# Minibinder design against a HigB family toxin

The target was a type II toxin-antitoxin system HigB family toxin from Verrucomicrobiota.

Target sequence: MRIITRKFLEAAKRTHAKARAPLDHWFRITRAAQWRDFNQTRKTFAHADQVTAKSGRIVTVFNITNDFRLITAIHYNRQEVFTMRFLTHAEYSKNTWIASL

Starting binder sequence: SEEFEFEDEEDEGDNSNYAKQYLEDLIMMLEQLLSFVKSKKLKKKVRKLKRSLEKNKNLSQKELRRYFRAIMRLEKEIDEEEKREEAEAALLNQ

Predicted structure:
Amino acid sequence: MRIITRKFLEAAKRTHAKARAPLDHWFRITRAAQWRDFNQTRKTFAHADQVTAKSGRIVTVFNITNDFRLITAIHYNRQEVFTMRFLTHAEYSKNTWIASL
Amino acid sequence: SEEFEFEDEEDEGDNSNYAKQYLEDLIMMLEQLLSFVKSKKLKKKVRKLKRSLEKNKNLSQKELRRYFRAIMRLEKEIDEEEKREEAEAALLNQ
């Protein structure tokens, strides 16, 4: 998959030092992956979750440890993964991010 | 029944919902880049590209792919400028 963008991930790693190694792992695995649908995404990351925002927008949420959530939009037909939000578990649980999508 | 053309399936899968979501993702990506970029010159480039996308919300698949490539080039340009500025700062502190 092509990851859009690495700049976003670099900023997340600078803000959250504990997320550096887990995000590098996620990036390496995802860059090498060729997911054709969400079922294949979940075979790679068993805890991945697909969420439909109120706008109808579909996002895929990855656990980056128990402490962080990476919100993405995946376009399987283009083999592209857009990094949209990087949240602490507390921020994710508030659900305010769903309204901003 | 000969050969399969991926672009034709993308056009079918690009009914208004998919094209709208991809366009919105590109706009959001530019908003993210705007928050990261420090250079006044590159901020102007990001804003110009974002306004261009917002003006033409009914873009074709080929046009959306062209914008995607432009955004990726712009991100690379931002990263290269940041690295150059870091290297200059390091030299000045020696």
């Amino acid at each position: 998959m092509r990851i859009i963008t690495r700049k976003f991930l670099e900023a997340a790693k600078r803000t959250h030092a504990k997320a550096r190694a887990p995000l590098d792992h996620w990036f390496r695995i995802t860059r090498a992956a060729q997911w054709r649908d969400f079922n294949q995404t979940r075979k790679t990351f068993a805890h991945a979750d697909q969420v439909t925002a109120k706008s109808g927008r579909i996002v895929t949420v990855f656990n980056i440890t128990n402490d962080f959530r990476l919100i993405t939009a995946i376009h399987y037909n283009r083999q592209e993964v857009f990094t949209m939000r990087f949240l602490t578990h507390a921020e994710y649980s508030k659900n305010t991010w769903i309204a901003s999508l | 029944s000969e050969e399969f053309e991926f672009e034709d399936e993308e056009d079918e899968g690009d009914n208004s919902n998919y094209a709208k979501q991809y366009l919105e993702d590109l706009i959001m990506m530019l908003e993210q880049l705007l928050s990261f970029v420090k250079s006044k010159k590159l901020k102007k480039k990001v804003r110009k590209l974002k306004r261009s996308l917002e003006k033409n919300k009914n873009l074709s698949q080929k046009e959306l792919r062209r914008y995607f490539r432009a955004i990726m080039r712009l991100e690379k340009e931002i990263d290269e400028e940041e690295k150059r500025e870091e290297a200059e700062a390091a030299l000045l502190n020696q």

All structures and effects on binding described here were inferred by computation, not observed in experiments.

## Binder helices 2 and 4 against the target's strands

Trial 1 combined p.Phe68His and p.Asp79Leu in binder helix 4. Phe68 had rested against the target's Arg2, Ile4 and Glu80, while Asp79 only grazed target Lys7. The variant ranked far worse than the starting design. No reliable bound arrangement emerged, so neither substitution could be singled out, although a polar histidine may have been a poor neighbor for target Ile4.

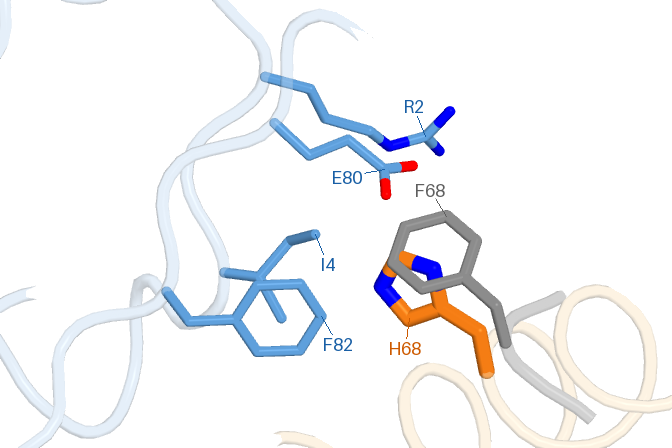
Binder p.Phe68His near target Arg2, Ile4, Glu80 and Phe82, with the old side chain gray, the new one orange and target residues blue. Each close-up shows one of several predicted models, with close polar atoms joined by dashes; the text goes by what most predictions agree on, which may be fewer bonds.

Trial 2 paired p.Tyr22Glu, in helix 2, with p.Phe68Leu. Tyr22 had lain against the target's His75, Arg78, Glu80 and Phe82, hydrogen-bonding to Glu80. The ranking hardly moved, and the starting design was kept. Glu22 reached only target His75 and Arg78 but formed a salt bridge with the latter, while Leu68 still met target Ile4 and Glu80. The charge pair may have offset the lost aromatic surface.

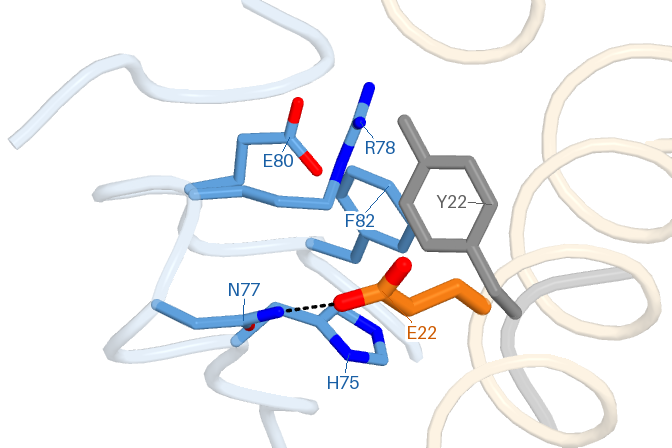
Binder p.Tyr22Glu beside target His75, Arg78, Glu80 and Phe82.

Trial 3 introduced p.Gln21Leu and p.Glu82Gly. Gln21 had skimmed the target's Arg57, Ile58 and His75, and Glu82 had formed a salt bridge with target Lys7. Predicted binding was weaker. Leu21 settled against target Arg57, but Gly82 held no lasting contact. Losing the salt bridge, or placing flexible glycine in a helix, could have outweighed the new packing.

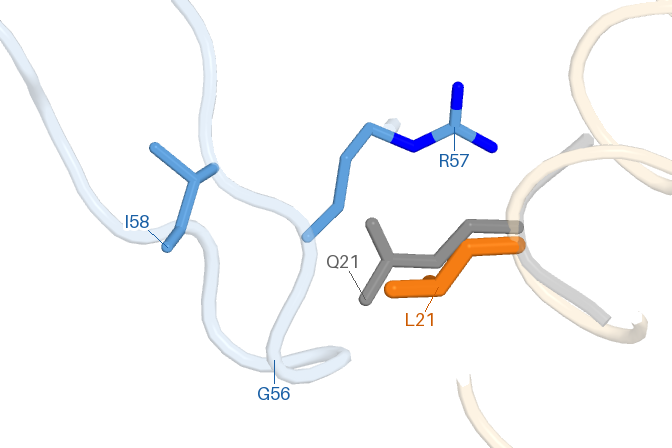
Binder p.Gln21Leu near target Gly56, Arg57 and Ile58.

In trial 4, p.Gln21Asp accompanied p.Asp25Ser. Gln21 had been only loosely engaged, whereas Asp25 had a salt bridge to target Arg57, a hydrogen bond to His75 and contact with Phe82. The pair ranked better and became the working design. Asp21 made a backbone hydrogen bond to target Arg57, and Ser25 hydrogen-bonded to target Arg57 and His75 while nestling against His75 and Phe82. Serine perhaps fitted this spot more easily while Asp21 kept a negative charge nearby, but their contributions were not separated.

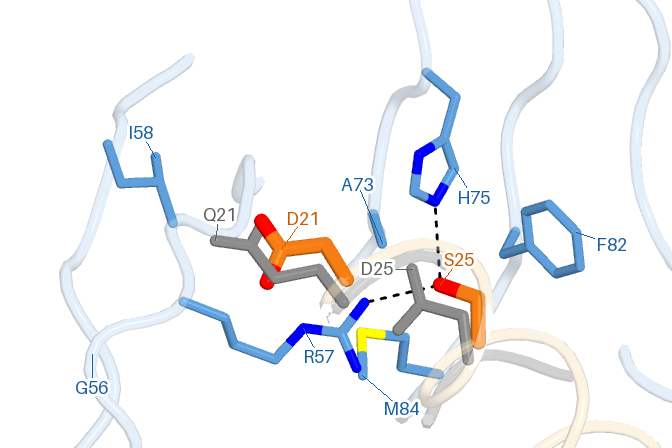
Binder p.Asp25Ser and p.Gln21Asp among target Arg57, Ala73, His75, Phe82 and Met84.

Trial 5 tested p.Glu24Asp with p.Phe68Trp. Glu24 had brushed target Arg57, and Phe68 had covered the target's Arg2, Ile4, Glu80 and Phe82. This variant came out behind the working design in the prediction. Asp24 remained marginal, and Trp68 retained only target Arg2, suggesting that the larger ring could not lie where phenylalanine had.

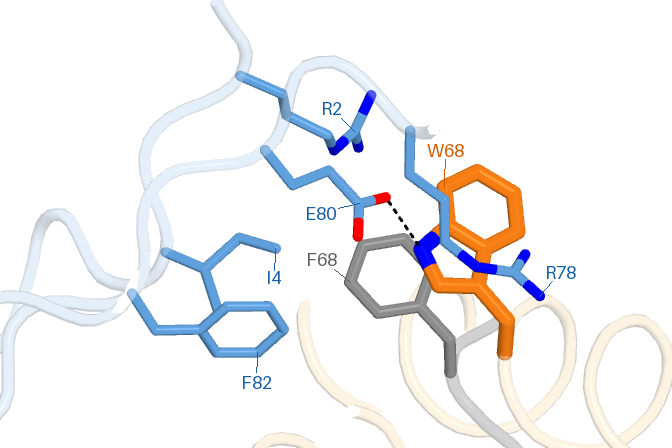
Binder p.Phe68Trp near target Arg2, Ile4, Glu80 and Phe82.

## The target's first helix and the adjoining surface

Trial 6 brought together p.Asp21Phe and p.Phe36Tyr. Asp21 had supplied the backbone hydrogen bond to target Arg57, and Phe36 had sat against Lys7, Phe8 and Ala11 in the target's first helix. The design ranked far lower. Phe21 met the target's Arg57, Ala73 and His75, but binder Ser25 lost its bond to Arg57. Tyr36 left target Lys7, and binder Asp79 lost its salt bridge to that lysine. Either ring might have displaced these polar interactions.

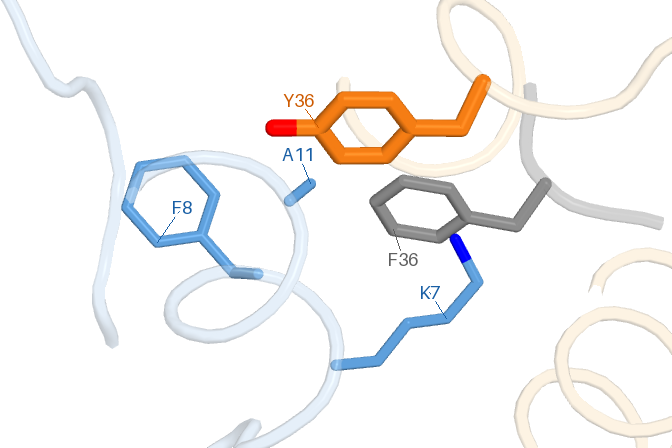
Binder p.Phe36Tyr facing target Lys7, Phe8 and Ala11.

Trial 7 made only p.Asp79Arg, replacing a residue that formed a salt bridge with target Lys7 in the working design. The substitution was predicted to diminish binding. Arg79 found no stable partner on the target, probably because the charge reversal turned attraction to the lysine into repulsion.

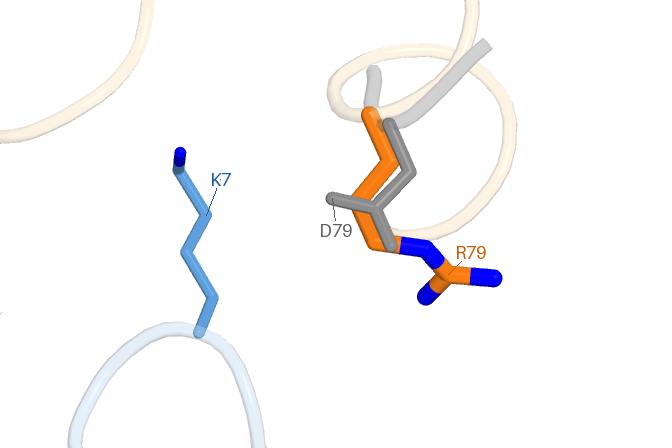
Binder p.Asp79Arg near target Lys7.

Trial 8 joined p.Phe36Leu to p.Glu75Ala. Phe36 had spanned the target's Lys7, Phe8 and Ala11, while Glu75 lay just within reach of target Thr5 and Lys7. Predicted binding was much weaker. Leu36 no longer reached target Phe8, and Ala75 only grazed Lys7. The loss of aromatic packing and the removal of an acid near the lysine were both plausible causes.

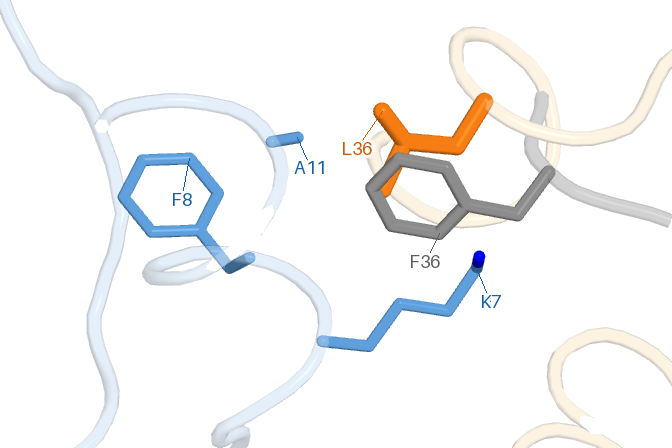
Binder p.Phe36Leu beside target Lys7, Phe8 and Ala11.

Trial 9 was the single substitution p.Met29Tyr, at a helix 2 position touching the target's Ile4, Thr5 and Phe82. It was predicted to boost binding and was carried into the working design. Tyr29 kept the same partners, and its broad, rigid ring may have covered this largely nonpolar patch better than flexible methionine. Nearby, binder Gln32 exchanged a hydrogen bond to the backbone of target Met84 for one to Thr5, and binder Met72 gained contact with target Arg2.

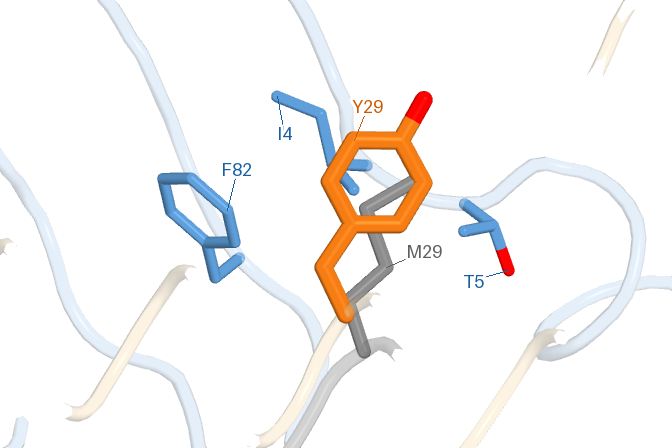
Binder p.Met29Tyr against target Ile4, Thr5 and Phe82.

In trial 10, p.Glu75Leu replaced the binder glutamate lying at the fringe of target Thr5 and Lys7. It ranked lower than the new working design. Leu75 was equally peripheral, but binder Gln32, Phe68 and Met72 lost their contacts with target Thr5, Phe82 and Arg2, respectively. The glutamate may have helped through longer-range attraction to the lysine.

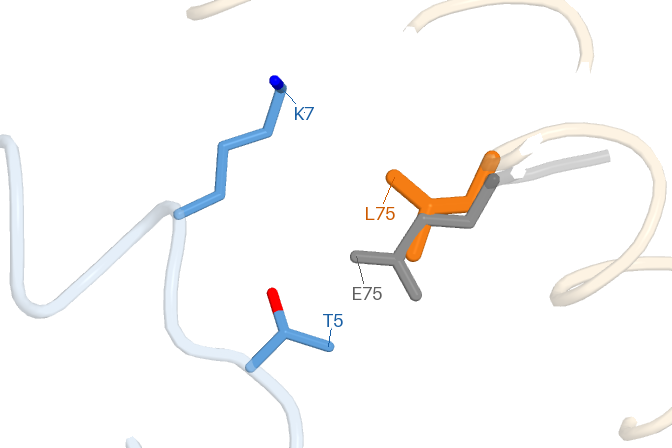
Binder p.Glu75Leu near target Thr5 and Lys7.

Trial 11 combined p.Tyr22Phe and p.Phe36Trp. Tyr22 had hydrogen-bonded to target Glu80 and touched His75, Arg78 and Phe82, while Phe36 had occupied the target's Lys7, Phe8 and Ala11 patch. The variant came out far behind in the prediction. Phe22, lacking the hydroxyl, lost target Glu80, and Trp36 lost target Ala11. Since the Glu80 bond had also disappeared in trial 2 without a net cost, the bulky tryptophan was the likelier cause, though it was not tested alone.

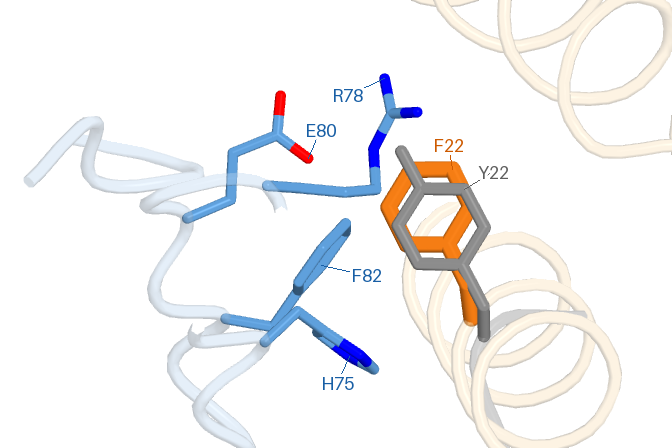
Binder p.Tyr22Phe among target His75, Arg78, Glu80 and Phe82.

## Around target Met84 and Arg57

Trial 12 paired p.Met28Ala with p.Lys41Tyr. Met28 had leaned on target Met84, whereas Lys41, in helix 3, had no persistent target contact. Predicted binding was essentially unchanged, so the working design stood. Ala28 still touched target Met84, and Tyr41 remained outside the interface.

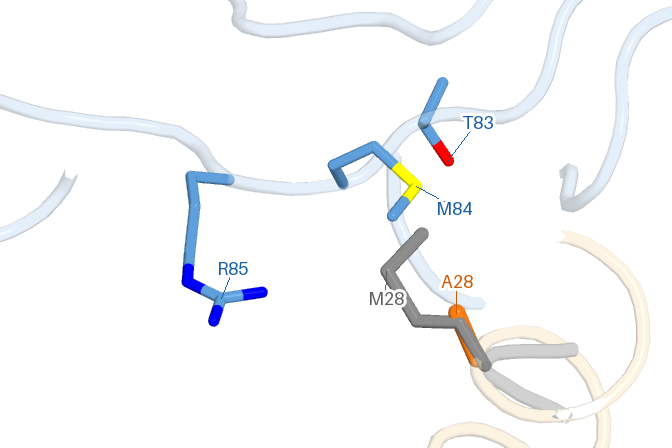
Binder p.Met28Ala near target Thr83, Met84 and Arg85.

Trial 13 took p.Met28Ala alone, again shortening the side chain next to target Met84. It ranked level with the working design and was not adopted. Alanine preserved the contact, implying that the rest of the methionine added little.

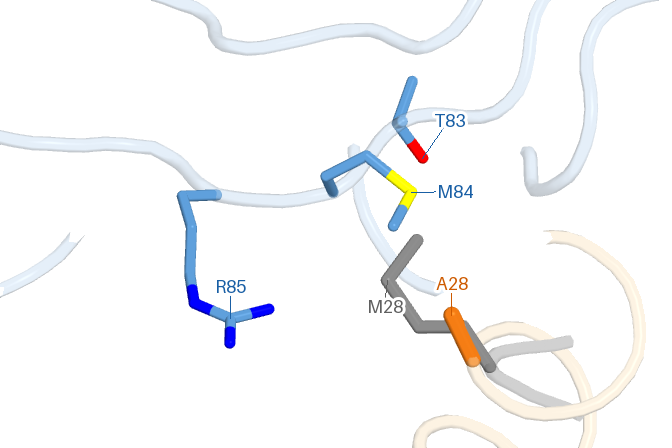
Binder p.Met28Ala, as a single substitution, beside target Thr83, Met84 and Arg85.

Trial 14 made p.Ser25Trp, where serine had hydrogen-bonded to target Arg57 and His75 and sat close to Phe82. The ranking fell sharply. The model could no longer place the binder with confidence. Tryptophan was probably too large for a site that had accommodated aspartate and serine.

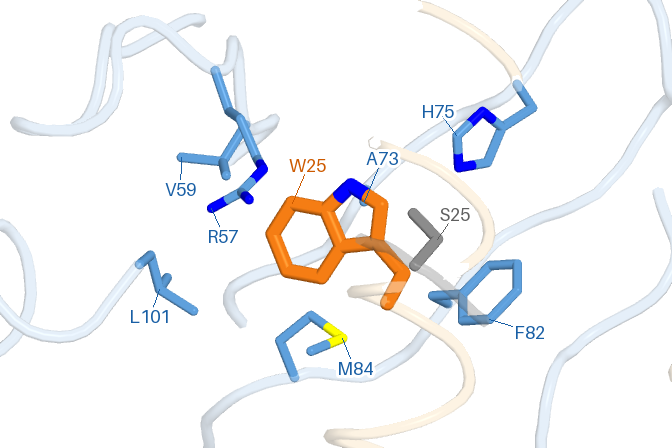
Binder p.Ser25Trp amid target Arg57, Val59, Ala73, His75, Phe82 and Met84.

## The rims near target Lys7 and Arg57

Trial 15 placed p.Glu75Pro in helix 4, where the glutamate had only light contact with target Thr5 and Lys7. The variant ranked far worse. Pro75 just reached target Lys7, while binder Arg65 and Phe68 lost contact with target Arg78 and Phe82, respectively. Beyond removing the charge, proline probably distorted the helix, which would explain a larger penalty than leucine's.

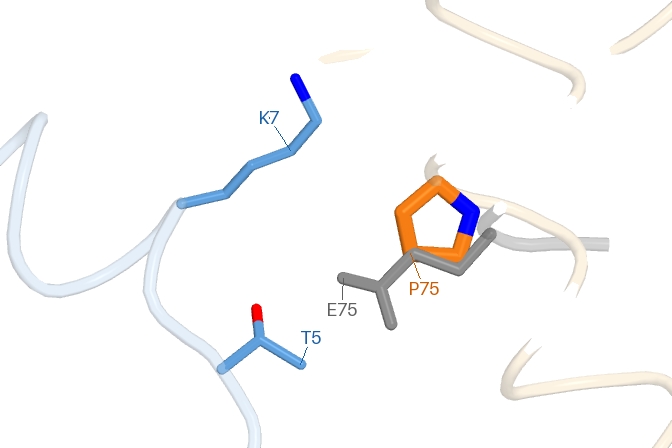
Binder p.Glu75Pro near target Thr5 and Lys7.

Trial 16 tested p.Glu24Met and p.Leu26Ile. Glu24 had skirted target Ser55 and Arg57, and Leu26 had pressed against target Phe82. The pair ranked about the same and was not retained. Met24 lay against target Arg57 and Ile26 kept Phe82, but the binder shifted. Its Glu2 and Glu3 engaged target Arg2, while its Phe36 left target Phe8 and Ala11. Gains and losses may have balanced in this altered arrangement.

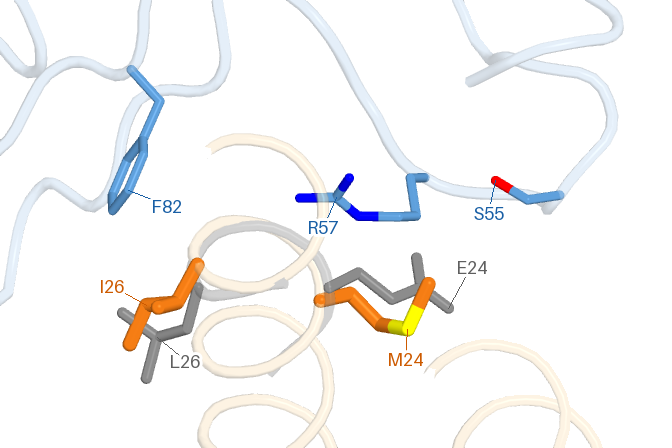
Binder p.Glu24Met and p.Leu26Ile with target Ser55, Arg57 and Phe82.

Trial 17 combined p.Glu24Asp, at that same lightly engaged position, with p.Phe36Leu, which removed the ring facing target Lys7, Phe8 and Ala11. Predicted binding was far weaker. Asp24 still only brushed target Arg57, and Leu36 kept only target Lys7. As in trial 8, leucine seemed to cover the helix poorly, although aspartate, which is less suited to helices than glutamate, could have contributed.

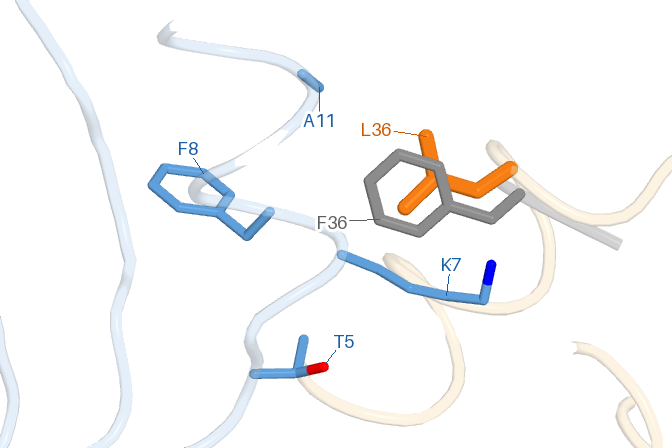
Binder p.Phe36Leu near target Thr5, Lys7, Phe8 and Ala11.

## What the target wanted from a binder

The best design came from trial 9 and carried p.Gln21Asp, p.Asp25Ser and p.Met29Tyr. It ranked far better than the starting design, with a confidently predicted interface.

Final binder sequence: SEEFEFEDEEDEGDNSNYAKDYLESLIMYLEQLLSFVKSKKLKKKVRKLKRSLEKNKNLSQKELRRYFRAIMRLEKEIDEEEKREEAEAALLNQ

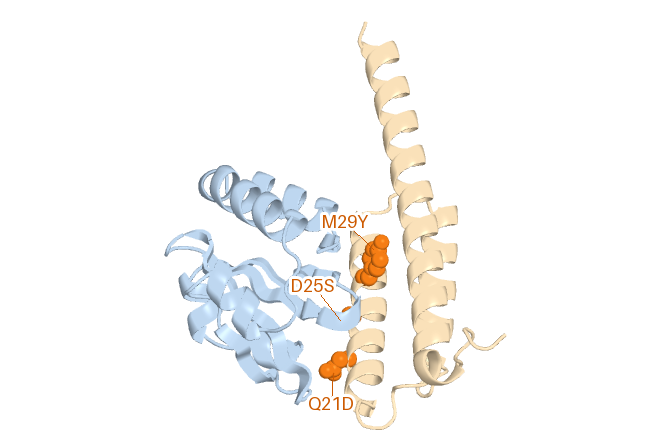
The final complex, with the target pale blue, the binder pale orange and side chains that differ from the start as orange spheres.

The predictions favored an interface carried by binder helix 2 and supported by helix 4. Near target Arg57 and His75, they preferred small polar side chains, with Asp21 and Ser25 improving the ranking as a pair. Over target Ile4, Thr5 and Phe82, they preferred tyrosine to methionine at binder position 29, the only improvement traced to a single substitution. Binder Gln32 added hydrogen bonds to target Thr5 and the Thr83 backbone.

Phenylalanine was the favored choice at binder position 36, against target Lys7, Phe8 and Ala11. Every variant replacing it ranked far lower, although each carried another substitution. Binder position 68 appeared to suit a medium-sized hydrophobic side chain over target Ile4. Tyr22 and Leu68 were not tested together, but Glu22 with Leu68 was tolerated in place of the retained Tyr22 and Phe68, and position 28 accepted alanine.

Around target Lys7, the predictions favored keeping the binder's acidic Glu75, Asp79 and Glu82, with the clearest evidence for the first two. They argued against a positive charge at binder position 79, leucine or proline at 75 and tryptophan at 25 and, less directly, against tryptophan at 36 or 68.